Designing a nanobody against a heavy-metal-associated domain

The surface this nanobody covers is largely helical, with an adjoining loop and strand, and it mixes acidic side chains with small polar and nonpolar ones. It belongs to a heavy-metal-associated domain-containing protein from Pseudomonadota.

The target sequence is: MIELQVSGMSCSHCVNAVTKSVQEVDHDATVDVDLSQQKVTVQTSAPVERIASAVEEAGYPVRSSHVM

The starting nanobody is: QLQLVESGGGLVQPGGSLRLSCEASGFTDSSRSMAWYRQAPGKQRELVAFILRSGLINYADSVKGRFTISRDNAKNTVYLQMNSLRPEDTAIYYCAKLGRDSSGYLEYYWGKGTPVTVSS

All structures and binding effects here are model predictions, and experiments might show otherwise. Numbering runs sequentially along each chain, without an antibody scheme. Each round makes one mutation in the incumbent, the best design so far.

Round one changes the binder's glycine 99 to glutamine in the CDR3 loop, where Gly99 has no lasting contact with the target. True or false: is the variant predicted to bind less tightly than the incumbent? True, and no reliable binding arrangement emerges. The contacts do not explain why.

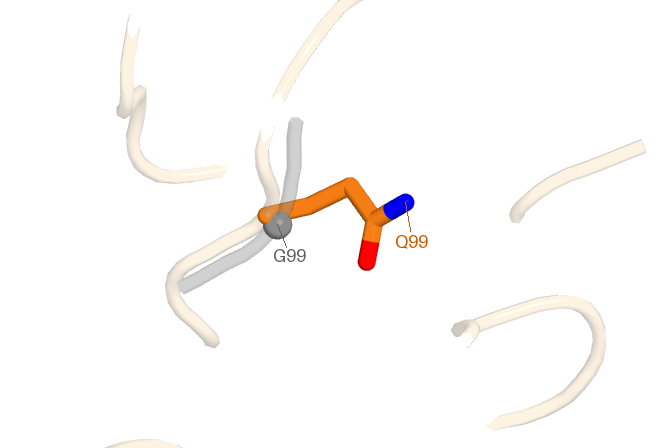
Glycine 99 to glutamine is overlaid on the earlier pose, old side chain gray and new orange, with no target residue (otherwise blue) near enough to draw. Here and below, any dashes link polar atoms that lie close in one sampled model; the discussion ignores those that don't recur across predictions.

Round two changes leucine 98 to glutamine. Leu98, also in CDR3, grazes the target's Ser53 and Glu57. In what direction, if any, does predicted binding move? Downward. The variant cannot be placed with confidence, which leaves the cause unclear.

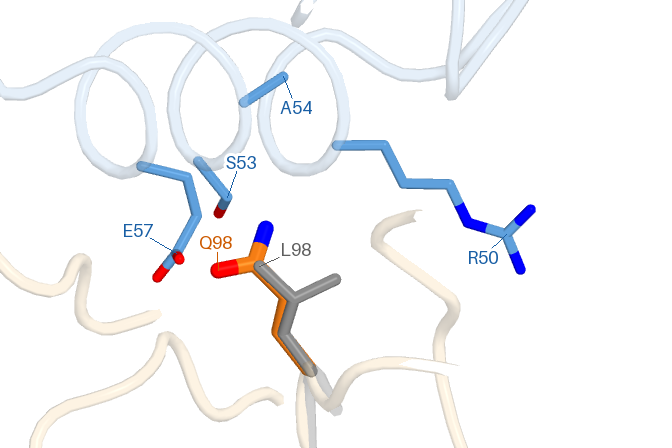
Leucine 98 to glutamine is overlaid on the earlier pose beside target Arg50, Ser53, Ala54 and Glu57.

Round three changes serine 33 to valine in CDR1, where Ser33 hydrogen-bonds to the target's Ser53. Should we expect the variant to keep, gain or lose binding? It is likely to lose binding. Its position becomes uncertain, perhaps because valine has no hydroxyl to make that bond.

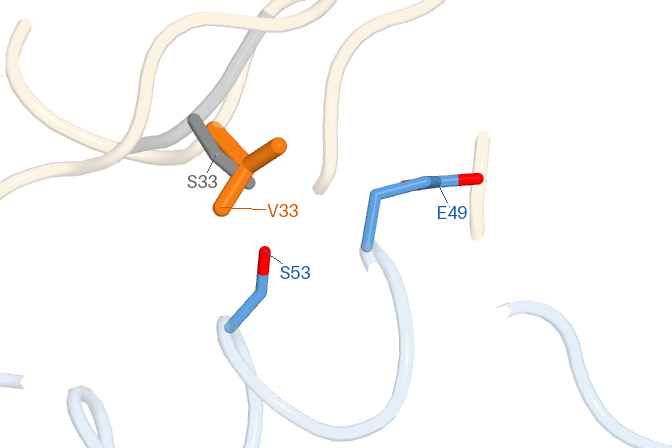
Serine 33 to valine is overlaid on the earlier pose with target Glu49 and Ser53.

Round four changes phenylalanine 50 to histidine in CDR2, where Phe50 rests against the target's Val48 and Glu49. Would one anticipate weaker binding than the incumbent's? Yes, weaker binding is predicted, with no dependable complex. A smaller, more polar ring may cover the valine less well.

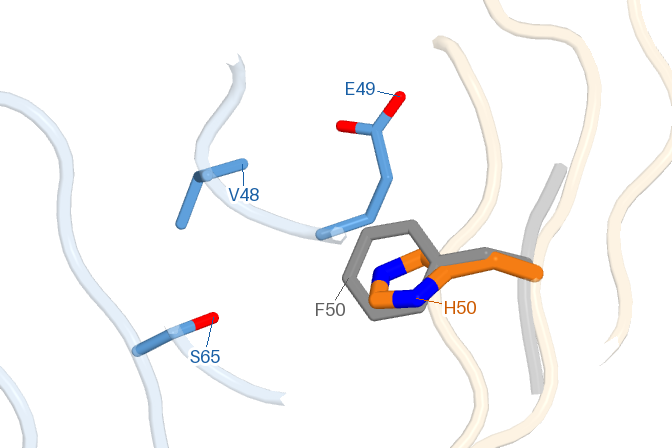
Phenylalanine 50 to histidine appears with target Val48, Glu49 and Ser65.

Round five changes leucine 52 to lysine. Leu52, in CDR2, nestles against the target's Ala52, Glu56 and Val62. Is modelled binding preserved, improved or reduced? Reduced, and the binder finds no clear seat. Although a glutamate is nearby, burying a charge against alanine and valine is probably costly.

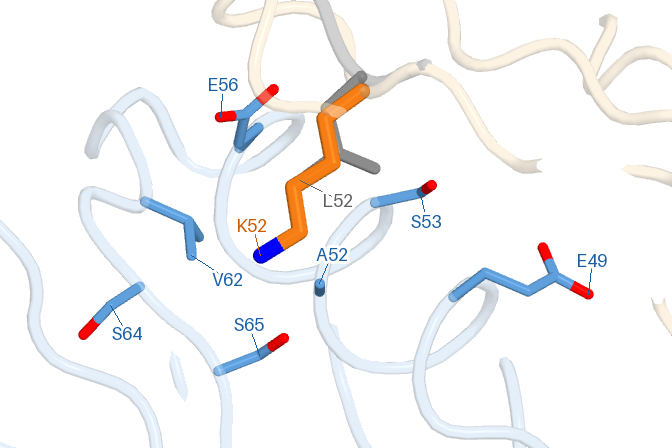
Leucine 52 to lysine is overlaid on the earlier pose among target residues including Ala52, Glu56 and Val62.

Round six changes phenylalanine 50 to glycine, replacing the residue that lies on the target's Val48 and Glu49. Does this favor or disfavor binding? It disfavors predicted binding, and the complex is poorly defined. Without a side chain, glycine presumably leaves that patch uncovered.

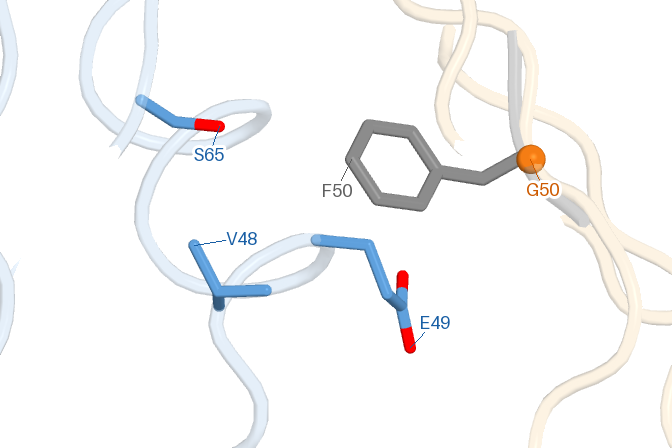
Phenylalanine 50 to glycine is overlaid on the earlier pose near target Val48, Glu49 and Ser65.

Round seven changes leucine 98 to isoleucine, where the leucine brushes the target's Ser53 and Glu57. Is it true that the variant is expected to bind less tightly? It is, and its placement is doubtful. Branching closer to the backbone might disturb the loop, though the contacts cannot confirm this.

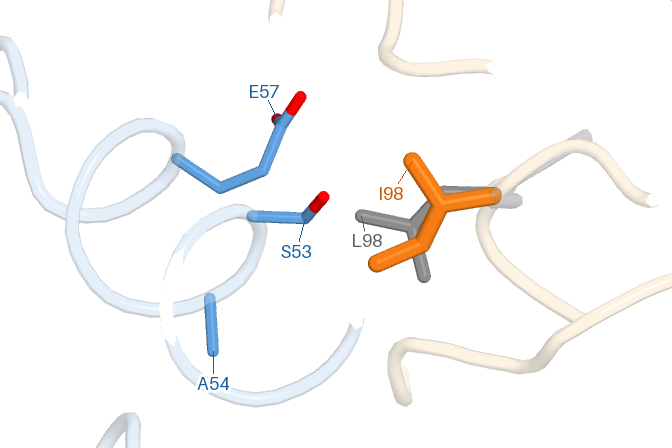
Leucine 98 to isoleucine is shown with target Ser53, Ala54 and Glu57.

Round eight changes arginine 32 to asparagine. Arg32, in CDR1, lies along the target's Glu57 and forms a salt bridge with it. Which way, if at all, does computed binding shift? Downward, with no settled orientation. Short, neutral asparagine probably lacks both the reach and the charge that suit this glutamate.

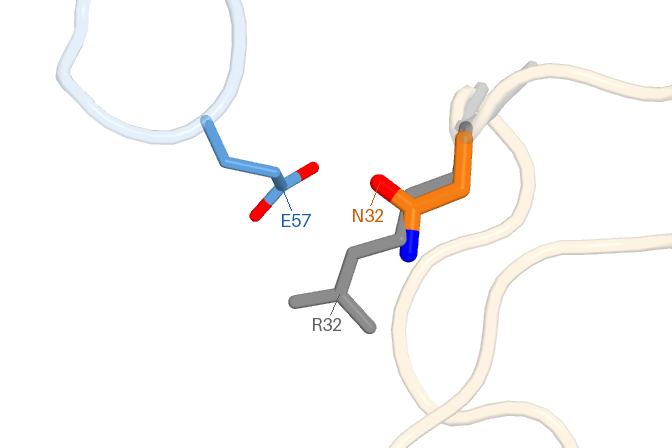
Arginine 32 to asparagine is overlaid on the earlier pose next to target Glu57.

Round nine changes phenylalanine 50 to leucine, again at the contact with the target's Val48 and Glu49. Is the variant expected to keep, gain or lose binding? A loss is expected, and no trustworthy arrangement appears. Since leucine is also nonpolar, the ring's size or flatness seems to matter.

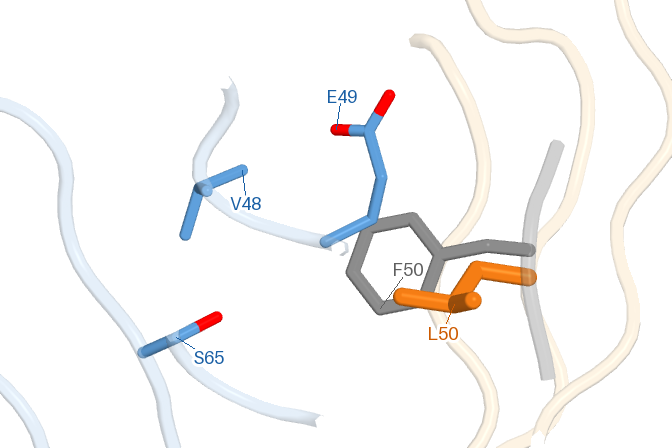
Phenylalanine 50 to leucine is drawn beside target Val48, Glu49 and Ser65.

Round ten changes phenylalanine 50 to lysine, exchanging the ring against the target's Val48 and Glu49 for a positive charge. Should one anticipate poorer binding? Yes, the prediction is weaker, and the binding geometry is unresolved. Any attraction to the glutamate apparently fails to replace the ring's packing.

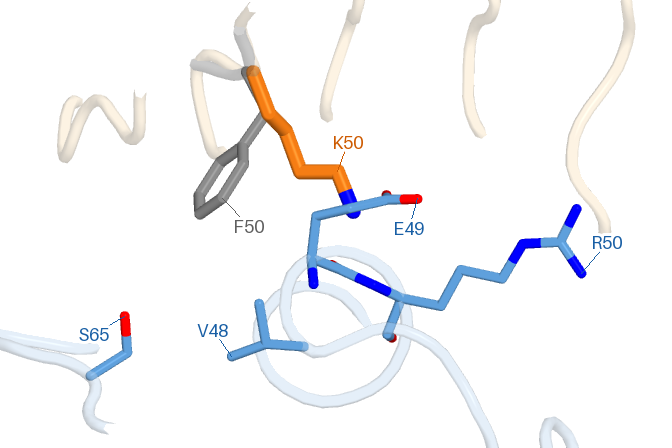
Phenylalanine 50 to lysine is overlaid on the earlier pose with target Val48, Glu49, Arg50 and Ser65.

Round eleven changes leucine 106 to tyrosine in CDR3, where Leu106 leans on the target's Glu57. Does binding come out preserved, improved or reduced? It is predicted to be reduced, with no convincing fit. The larger, stiffer side chain may be hard to accommodate.

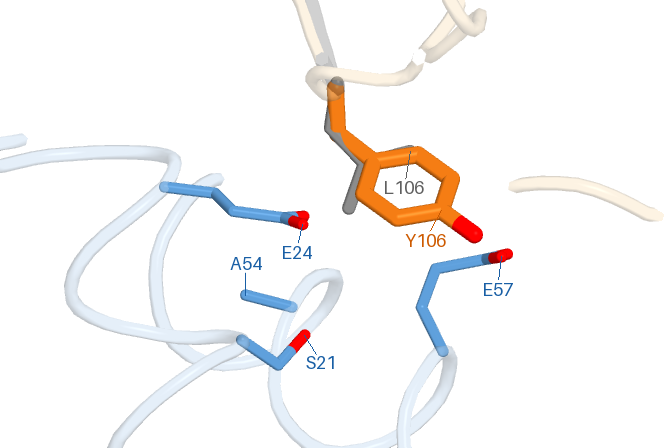
Leucine 106 to tyrosine is overlaid on the earlier pose near target Ser21, Glu24, Ala54 and Glu57.

Round twelve changes tyrosine 105 to arginine, still in the starting design. Tyr105, in CDR3, only skims the target's Glu24. Is binding favored or disfavored? Predicted binding is favored, and this variant becomes the incumbent.

Arg105 itself makes no persistent target contact. Elsewhere, the binder's Ser33 gains a hydrogen bond to target Glu49, and its framework residue Tyr37 settles against target Pro47. Added positive charge may suit the acidic surface, or the loop may shift, but no direct contact explains the gain.

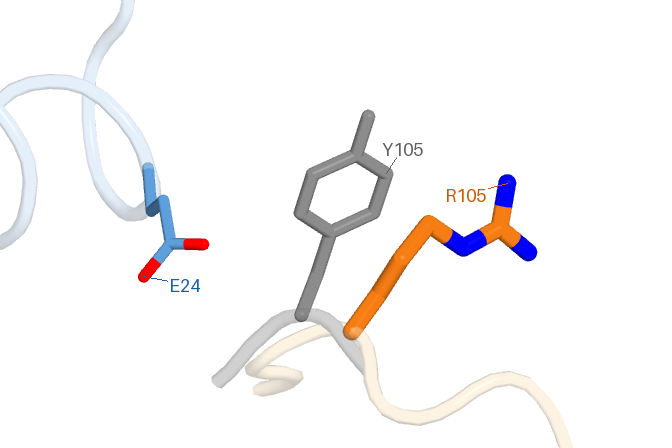
Tyrosine 105 to arginine is shown with target Glu24.

Round thirteen changes leucine 98 to glutamine in this incumbent, where Leu98 presses on the target's Ser53. True or false: is binding predicted to be less tight? False; it is predicted to be far tighter, and Gln98 is carried forward with Arg105.

Gln98 hydrogen-bonds to the target's Arg50 and Ser53, and to the backbone of that arginine. The binder's Arg100 also gains a salt bridge to target Glu24. An amide can both donate and accept hydrogen bonds, which likely suits this polar spot. The same mutation lost in round two, so its benefit appears to depend on Arg105, the only difference between the two variants.

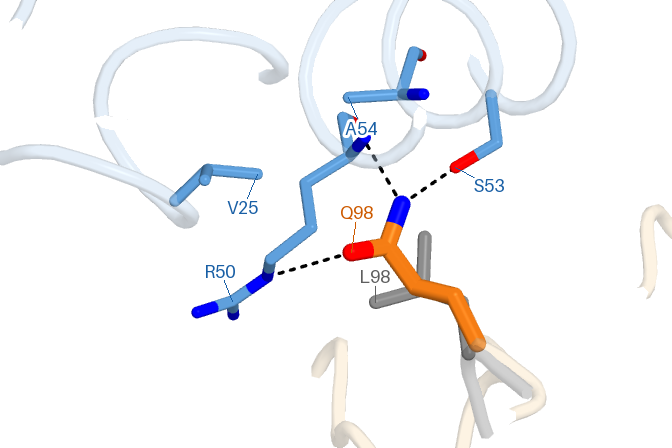
Leucine 98 to glutamine appears among target Val25, Arg50, Ser53 and Ala54.

Round fourteen changes glycine 99 to glutamine, with Gly99 still lacking any stable target contact. In what direction, if any, does modelled binding go? Upward, so Gln99 joins the incumbent.

Gln99 only grazes the target's Glu57, but other CDR3 residues gain contacts. Gln98 now rests on target Ser53, the backbone of Arg100 hydrogen-bonds to target Glu57, and Leu106 meets target Ala54. Replacing flexible glycine may steady a useful loop shape. Given the loss in round one, that shape may be available only after the neighboring mutations.

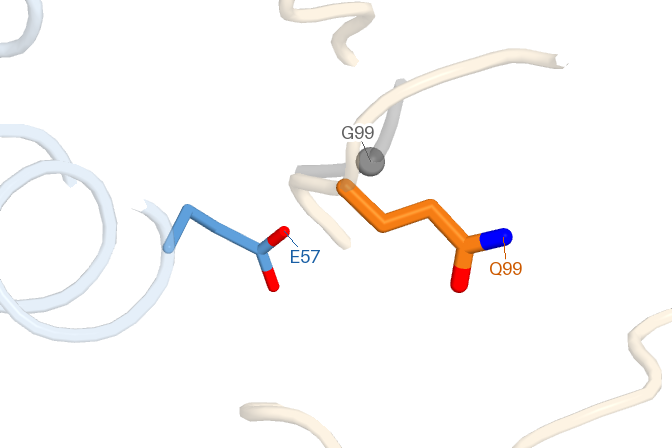
Glycine 99 to glutamine is drawn with target Glu57.

Round fifteen changes serine 54 to lysine in CDR2. Ser54 hydrogen-bonds to the target's Glu56 through both backbone and side chain, and also to the backbone of target Val62. Should we expect binding to be kept, gained or lost? Some is predicted to be lost, so the incumbent stays.

Lys54 lies against target Pro61 without those bonds, and the binder's Tyr108 loses its packing on target Glu49. A small, well-placed hydroxyl seems more useful here than extra positive charge.

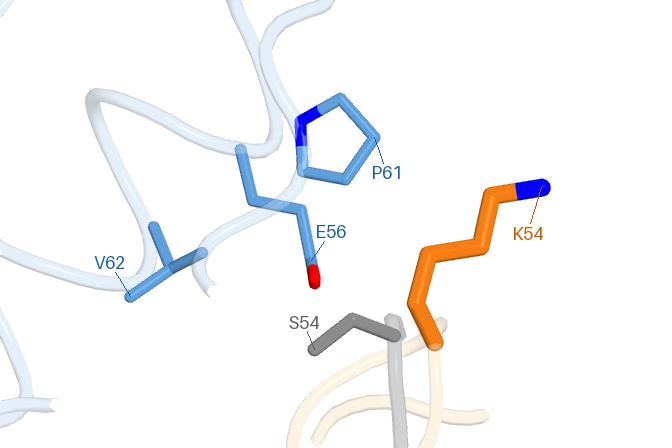
Serine 54 to lysine is shown beside target Glu56, Pro61 and Val62.

Round sixteen changes phenylalanine 50 to arginine, where the ring still covers the target's Val48 and Glu49. Would one anticipate weaker binding than the incumbent's? Yes, far weaker binding is predicted, and the mutation is dropped. No credible complex remains, suggesting that this patch needs the nonpolar ring even with the revised CDR3.

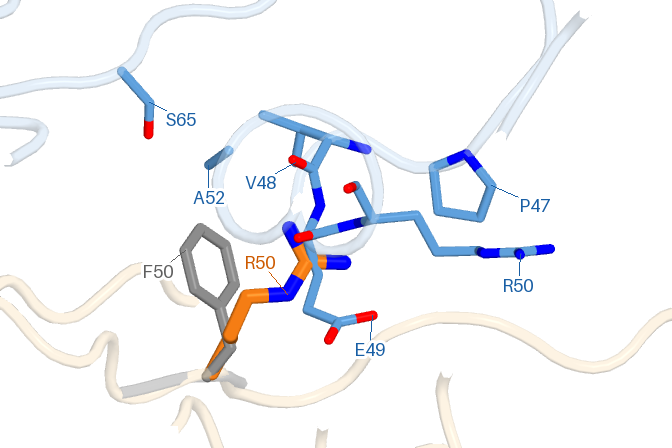
Phenylalanine 50 to arginine is overlaid on the earlier pose among target residues including Pro47, Val48 and Glu49.

The best design combines tyrosine 105 to arginine, leucine 98 to glutamine and glycine 99 to glutamine. It is predicted to bind far better than the start, with a confidently modelled interface.

Its sequence is: QLQLVESGGGLVQPGGSLRLSCEASGFTDSSRSMAWYRQAPGKQRELVAFILRSGLINYADSVKGRFTISRDNAKNTVYLQMNSLRPEDTAIYYCAKQQRDSSGRLEYYWGKGTPVTVSS

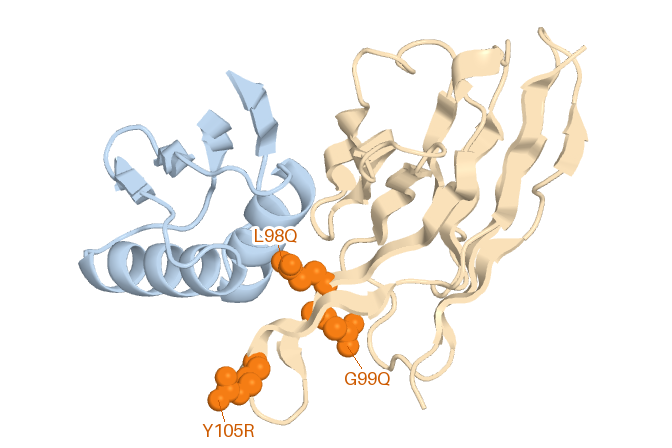
The final complex shows the target in pale blue and the binder in pale orange, with mutated side chains as orange spheres.

What does this target want from a binder? In CDR3, the predictions favor Arg105, then an amide at position 98 to bond with target Arg50 and Ser53, then Gln99. Both glutamines lose when introduced alone, so context matters, and other early losses might also depend on it. Positive charge fits where it has a partner, as with the binder's Arg32 at target Glu57 and its Arg100 at target Glu24.

For packing, the predictions favor the binder's aromatic Phe50 over target Val48 and Glu49, with leucines at binder positions 52 and 106. Small hydroxyl side chains suit binder positions 33 and 54, while its Tyr37 and Tyr108, never mutated here, hydrogen-bond to target Glu49. The predictions argue against replacing Phe50, putting a charge at binder position 52, enlarging Leu106, or trading the serines' hydrogen bonds for bulk or charge.